The target was a TonB C-terminal domain-containing protein from an Acidobacteriota bacterium.

Target sequence: MEEGVEGGVVGGVPGGVLGGVIGGTGDGVVMDYDQPPRAIKITQPKYPPDAFVKKIEGTVEVEILIDSTGRVAKARVVRSIPMLDGAALQTVYQWVFAPAIKNGRPVATVASAPVTFRIF

Starting nanobody, numbered sequentially along the chain: QVQLVETGGGLVQAGGSLRLSCAASGRTSGIRIMAWFRQAPGTEREFVALISVLGYANYADSVKGRFVISRDNDKNMAYLQMNSLKSEDTAIYYCGAREPGFGRPLRSPESYDYWGQGTQVTVSS

Predicted complex (target, then binder):
Amino acid sequence: MEEGVEGGVVGGVPGGVLGGVIGGTGDGVVMDYDQPPRAIKITQPKYPPDAFVKKIEGTVEVEILIDSTGRVAKARVVRSIPMLDGAALQTVYQWVFAPAIKNGRPVATVASAPVTFRIF
Amino acid sequence: QVQLVETGGGLVQAGGSLRLSCAASGRTSGIRIMAWFRQAPGTEREFVALISVLGYANYADSVKGRFVISRDNDKNMAYLQMNSLKSEDTAIYYCGAREPGFGRPLRSPESYDYWGQGTQVTVSS
Repeated sequence: MEEGVEGGVVGGVPGGVLGGVIGGTGDGVVMDYDQPPRAIKITQPKYPPDAFVKKIEGTVEVEILIDSTGRVAKARVVRSIPMLDGAALQTVYQWVFAPAIKNGRPVATVASAPVTFRIF
Repeated sequence: QVQLVETGGGLVQAGGSLRLSCAASGRTSGIRIMAWFRQAPGTEREFVALISVLGYANYADSVKGRFVISRDNDKNMAYLQMNSLKSEDTAIYYCGAREPGFGRPLRSPESYDYWGQGTQVTVSS
């Protein structure tokens, strides 16, 4: 099944630190869905001014939790670009999806969300 | 470059428990999914369990309710608690890890970028 979400967006969100052991019991989050989540609204990131002046470019990879209503409920940076991470996190929370479908019902799932910053 | 090392395999009687560990080292930033696969003689490597960086897990039907995957992102560790073991659980267990990627199936071994050498689990009846 396909995972990942197209698009790039900007924003600032305080980074969370994931500490300790995380148990994976699957609290209603489905990864073997029948239909993947589908993007409805993808917004562009606002380039952080300091990163723009320094010409810092690239793609921040984020994991997002898309809930059963299609909203991004949680996000965590996977591949970091420090000056861009906050913008990337803030951006993905603005996105809206059609949720994943399992057995005909909307379900929460996780997906990769690349957020790309390019200077033209 | 990421290296994965499995530990915790061994011989155990049916109905028993065992806990596997997988330590990731090297350039571990960017690892999104850590997973366990297993392979018995004469079979293909099969999916057992996976866990995302946010801690959400998925299991093969054959192990649901008996195995629990977990991870410690600070220590770059993944764990597999195996309970109520059966003889059909006998296999070499491999830890796999993958970076973010589009369109790659999560439960296919071809979708994983890094592999450990495996640890033997033998369940005696």

All structures and binding changes were computed by a prediction model that judged each variant's interface; none was measured.

## Candidate 1: positions 55 and 56

As I read the prediction, G55→A + Y56→W was a loss for binding. In the binder's CDR2, G55 had made no steady contact, while Y56 had rested against target V29, L65 and V110. The model could not place the variant reliably. Tryptophan may have overfilled that hydrophobic patch, or the loop may have needed glycine's flexibility.

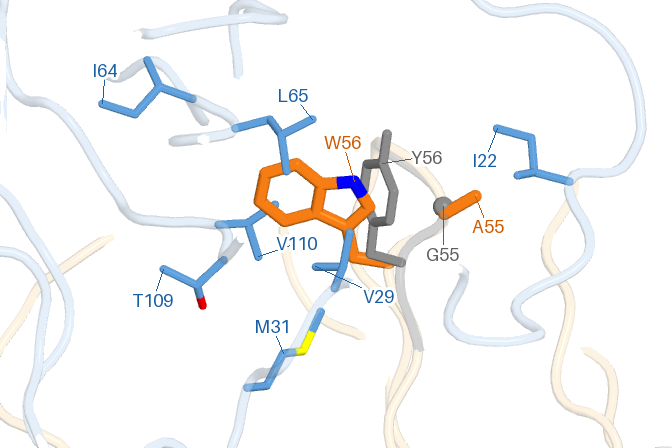
G55→A + Y56→W laid onto the earlier pose near target V29, L65 and V110, with old side chains gray, new ones orange and target residues blue. The close-ups each come from a single predicted structure, whose polar contacts are dashed; the text counts only contacts that most of the models share.

## Candidate 2: position 53

Following V53→T, the target was predicted to be bound far better than by the starting design. This CDR2 valine had leaned on target E63 and R76. Threonine kept both contacts, reached target V78 and added a backbone hydrogen bond to E63. The pose shifted, bringing binder L54 against target L65 and A75, and taking binder F102 off target P114. Threonine resembles valine in shape but carries a hydroxyl, which probably suited these charged neighbours. This became the working design.

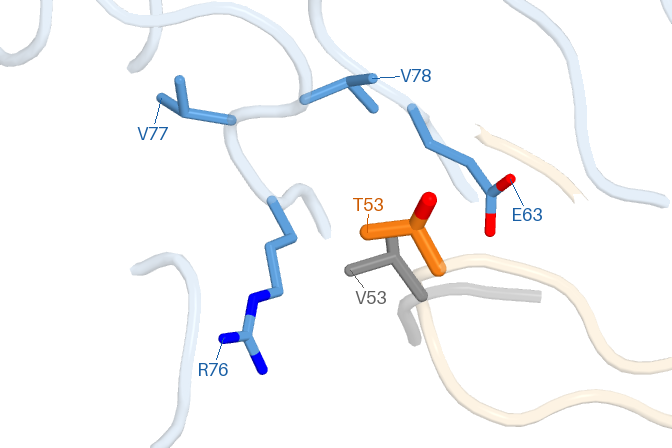
V53→T beside target E63, R76 and V78.

## Candidate 3: positions 31, 32 and 101

The I31→V + R32→P + G101→S variant, modelled with the target, appeared a weaker binder. In CDR1, position 31 still only grazed target V78. Proline at 32 kept arginine's contact with V78 but lost target A111 and the salt bridge to target E63. In CDR3, S101 gained a backbone hydrogen bond to target S112. The pose moved, and binder R27 paired with target E61 but approached the like-charged target R79. Losing the long side chain at 32 plausibly contributed.

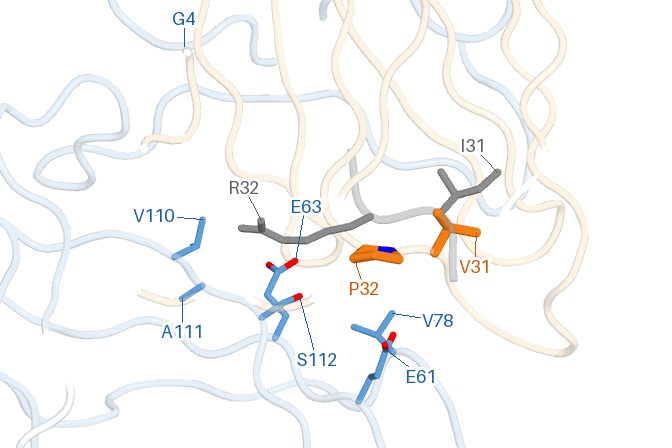
R32→P + I31→V near target E63, V78 and A111.

## Candidate 4: positions 29, 32 and 53

With S29→D + R32→Y + T53→F, predicted binding weakened sharply. Position 29, in CDR1, had brushed target V78, R79 and S80, and now brushed only R79. Y32 replaced the salt bridge to target E63 with a hydrogen bond. F53 kept its backbone bond to E63 but no longer nestled against it. In the shifted pose, binder L54 lost target I64, L65 and K74, suggesting that the bulky ring at 53 had displaced CDR2.

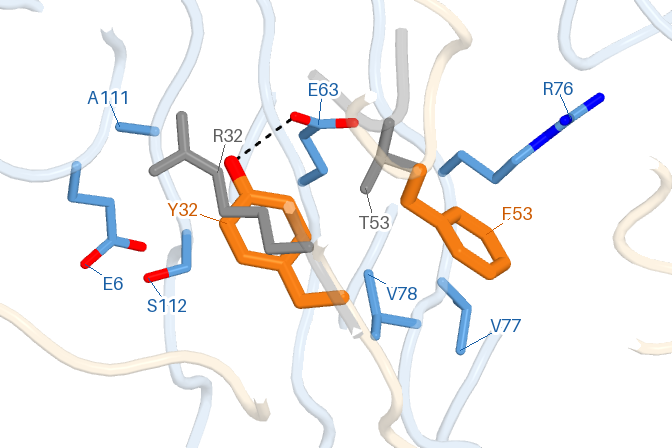
R32→Y + T53→F among target E63, R76, V78 and S112.

## Candidate 5: positions 56 and 106

To my eye, Y56→F + L106→R was a large predicted loss, and no dependable pose emerged. Besides its hydrophobic contacts, binder Y56 had been hydrogen-bonded to target K74, which phenylalanine's side chain could not do. L106, in CDR3, had lain against target M31, an unpromising partner for a charged arginine. Either edit could have been responsible.

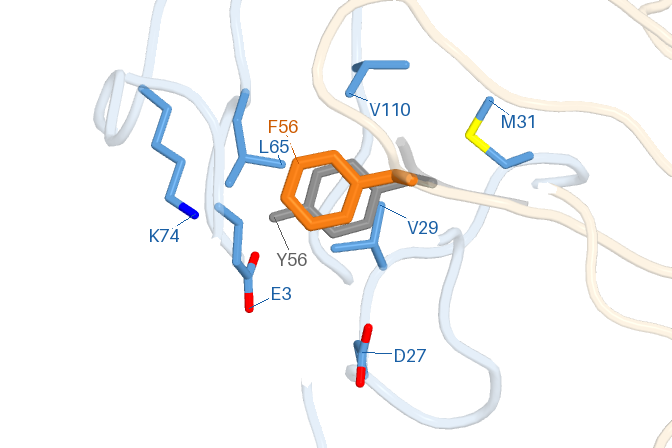
Y56→F near target V29, L65, K74 and V110.

## Candidate 6: positions 101 and 103

After G101→R + G103→L, the target was expected to be bound far worse than by the working design. Neither CDR3 glycine had touched it steadily, and the variant's placement was uncertain, so contacts did not explain the result. Large side chains may have crowded the loop or restricted its turns.

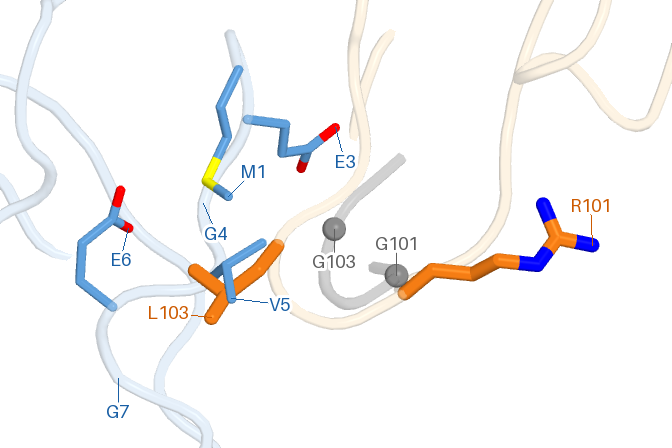
G101→R + G103→L laid onto the earlier pose near target E3, G4, V5 and E6.

## Candidate 7: positions 54 and 106

Modelled in complex, L54→Y + L106→F looked a much weaker binder, with no trustworthy pose. Binder L54 had fitted among target E63, I64, L65, K74, A75 and R76, with a backbone hydrogen bond to E63, whereas L106 had touched only target M31. Tyrosine may have fitted leucine's site poorly, though the edits were not separated.

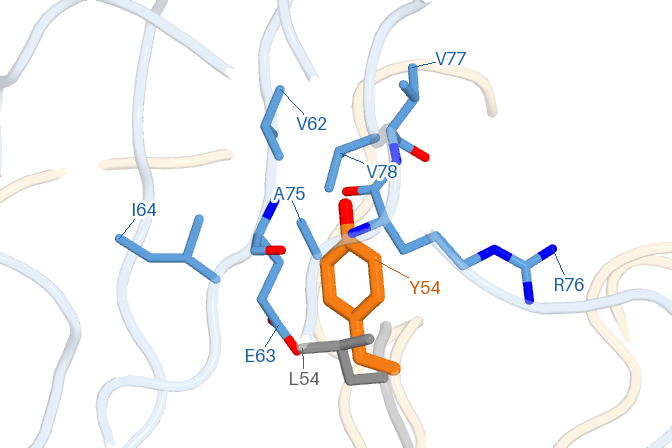
L54→Y laid onto the earlier pose near target E63, I64, A75 and R76.

## Candidate 8: position 54

With L54→M, computed binding weakened. Methionine kept the backbone bond to target E63 and the contacts with I64 and R76, but lost L65, K74 and A75. Binder G30 also lost its backbone bond to target V78, although binder R107 gained a salt bridge to target D32. Hydrophobicity alone seemed insufficient; leucine's branched tip probably filled the site better.

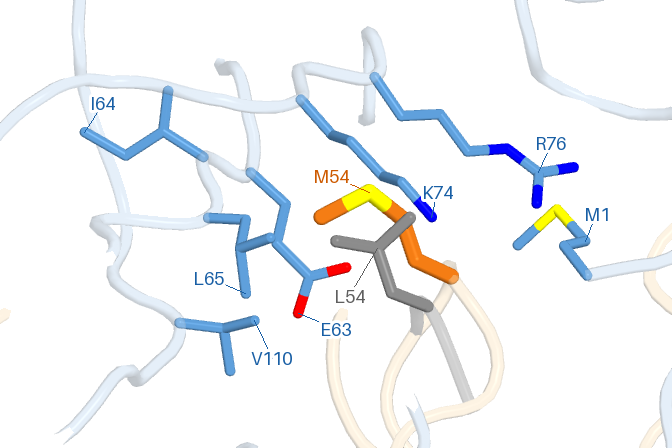
L54→M among target E63, L65, K74 and R76.

## Candidate 9: positions 57, 102 and 103

I read A57→V + F102→S + G103→A as a heavy loss for predicted binding. A57, in CDR2, had sat against target G24, while the two CDR3 residues had lacked steady contacts. The variant could not be docked with confidence, leaving the cause open. Crowding at 57 or an altered CDR3 shape were both possible.

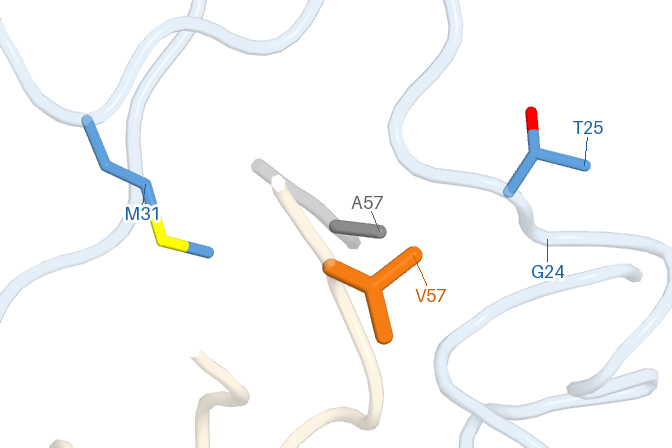
A57→V near target G24, T25 and M31.

## Candidate 10: positions 31, 54 and 56

Following I31→T + L54→P + Y56→R, the model expected a far weaker hold on the target and found no reliable pose. Binder I31 had been peripheral, but L54 and Y56 had both covered target L65. Proline lacks a backbone NH and leucine's reach, and arginine put a positive charge near target K74. Either could have undone CDR2's fit.

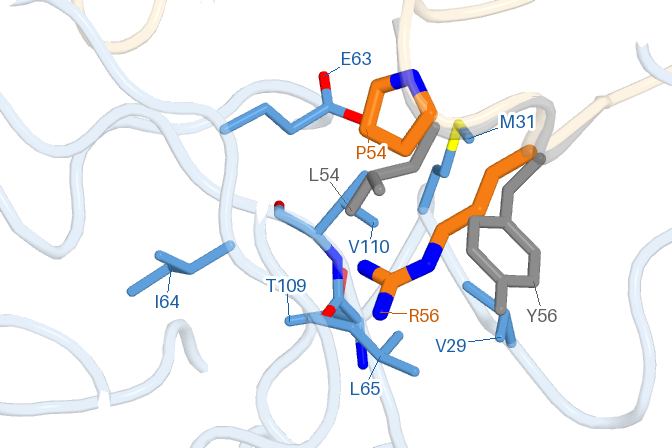
L54→P + Y56→R laid onto the earlier pose near target V29, E63, L65 and V110.

## Candidate 11: positions 33, 53 and 56

The modelled I33→R + T53→F + Y56→R variant seemed a far weaker binder, and its position was unresolved. I33, in CDR1, had made no steady target contact. The other edits again put bulk beside target E63 and R76, and charge on the patch around target L65. Both had appeared in earlier losses, but never alone.

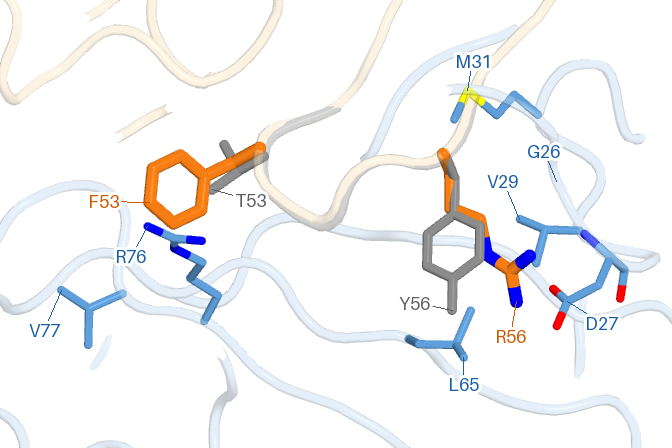
T53→F + Y56→R laid onto the earlier pose near target V29, L65 and R76.

## Candidate 12: positions 29 and 98

With S29→D + R98→M, predicted binding improved greatly. D29 only skimmed target R79, and CDR3 position 98 had no steady contact before or after. As the pose shifted, binder G101 gained a backbone hydrogen bond to target S112 and binder F102 regained target P114, while binder G30 lost its bond to target V78. The direct contacts explained little; reduced positive charge near target R79, or a reshaped CDR3, may have helped. Both edits entered the working design.

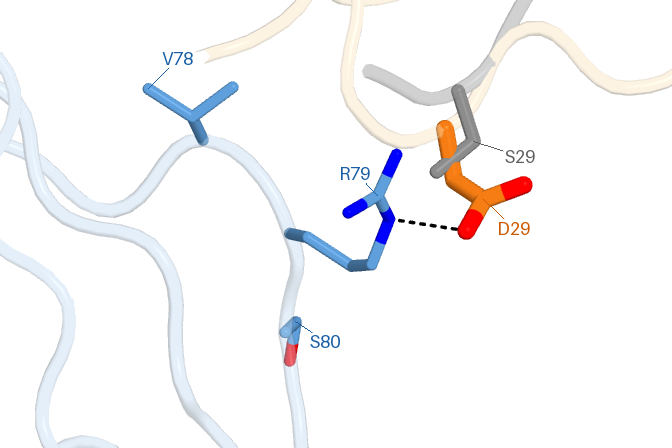
S29→D beside target V78, R79 and S80.

## Candidate 13: position 54

The way I saw it, L54→I was a large loss for modelled binding. Isoleucine kept the backbone bond to target E63 and still met I64, L65 and K74, but lost A75 and R76 as the pose moved. It branches closer to the backbone than leucine, so the site apparently selected for shape as well as size.

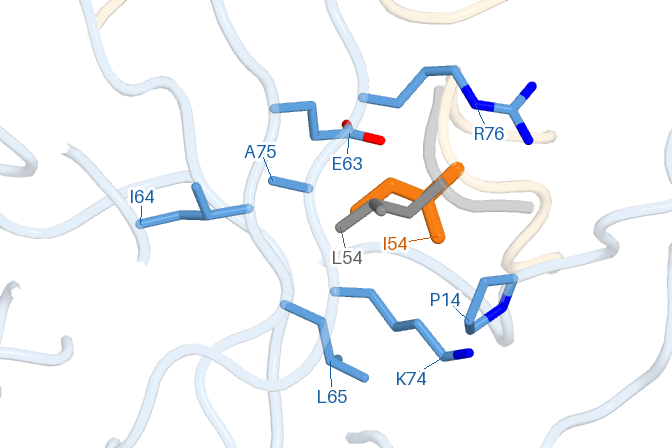
L54→I among target E63, L65, A75 and R76.

## Candidate 14: positions 32, 102 and 106

After R32→Y + F102→P + L106→F, the target was predicted to be bound better than by the working design. Y32 gave up arginine's salt bridge to target E63 and hydrogen bond to S112, but lay against E63, V78, A111 and S112 and hydrogen-bonded to the A111 backbone. P102 lost target P114. F106 settled against target M31 and Y33, where leucine had only grazed M31. The pose shifted, and binder L54 lost target I64 and L65.

Broader aromatic contact may have outweighed those losses, and all three edits were carried forward. R32→Y and L106→F had also appeared in candidates 4 and 7, which strengthened the suspicion against T53→F and L54→Y.

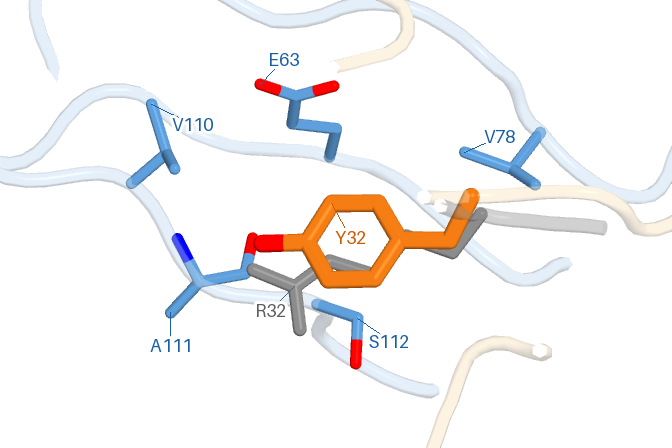
R32→Y among target E63, V78, A111 and S112.

## Candidate 15: position 106

The F106→Y variant, modelled on the target, seemed about equal as a binder. Tyrosine kept target M31 and traded Y33 for V110, hydrogen-bonding to the latter's backbone. The exchange apparently balanced out, and the working design kept F106.

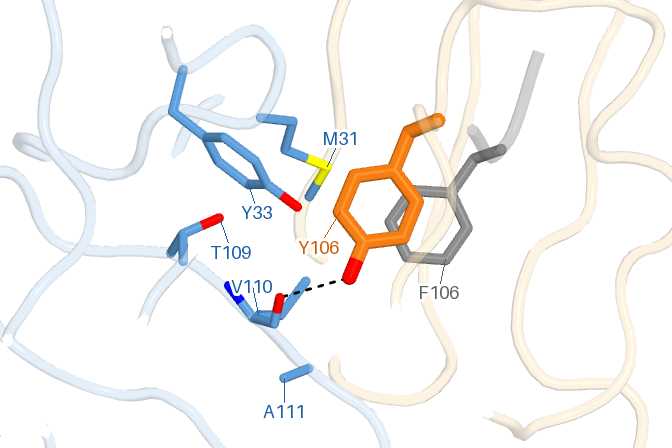
F106→Y near target M31, Y33 and V110.

## Candidate 16: positions 52, 59 and 101

With S52→R + Y59→P + G101→P, expected binding fell steeply and no convincing pose remained. Binder S52 had hydrogen-bonded to target E63, and binder G101 through its backbone to target S112; Y59, in CDR2, had made no steady contact. Arginine may have been too long despite its complementary charge, and either proline could have distorted the backbone.

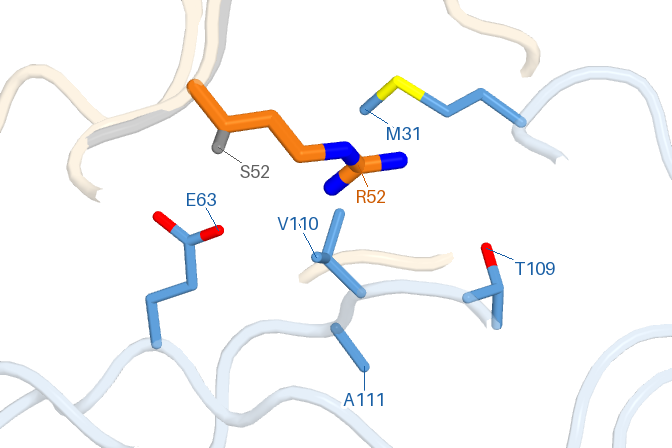
S52→R laid onto the earlier pose near target M31, E63 and V110.

## What the predictions favored

The best design was candidate 14, carrying S29→D + R32→Y + V53→T + R98→M + F102→P + L106→F. It had a confidently modelled interface and was predicted to bind far better than the start.

Final sequence: QVQLVETGGGLVQAGGSLRLSCAASGRTDGIYIMAWFRQAPGTEREFVALISTLGYANYADSVKGRFVISRDNDKNMAYLQMNSLKSEDTAIYYCGAMEPGPGRPFRSPESYDYWGQGTQVTVSS

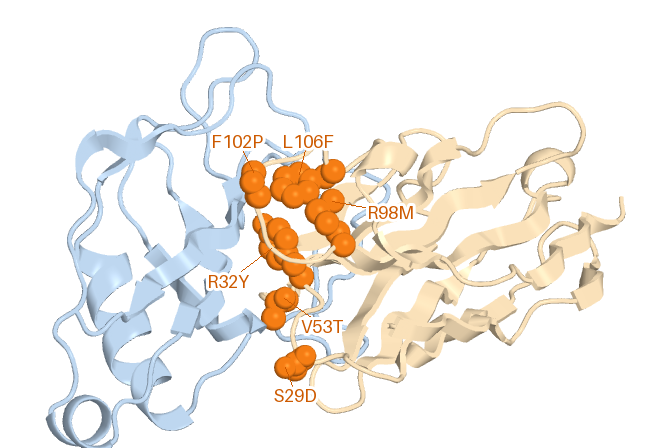
The final complex, with the target pale blue, the binder pale orange and side chains differing from the start as orange spheres.

The predictions favored a closely fitted CDR2 around target E63, with binder S52, T53 and L54 all hydrogen-bonded to it. Single edits supported small, polar threonine over valine at 53, and leucine over methionine or isoleucine at 54. Binder Y56 covered target V29, L65 and V110 and bonded to K74; every candidate replacing it fared worse, though always with other edits.

Around that core, the favored design used aromatic side chains: tyrosine at 32 against target V78 and A111, and phenylalanine at 106 against target M31, where tyrosine served about equally. Binder L50 and N58 also met M31, and binder P100 met target E61 and V78. Binder E99 and R107 formed salt bridges with target R79 and D32, respectively. D29 and M98 helped as a pair, for unclear reasons.

On the weaker evidence of combined edits, the predictions disfavored bulk at binder 52 and 53, positive charge at 56 and 106, and replacing the glycines at 55, 101 and 103.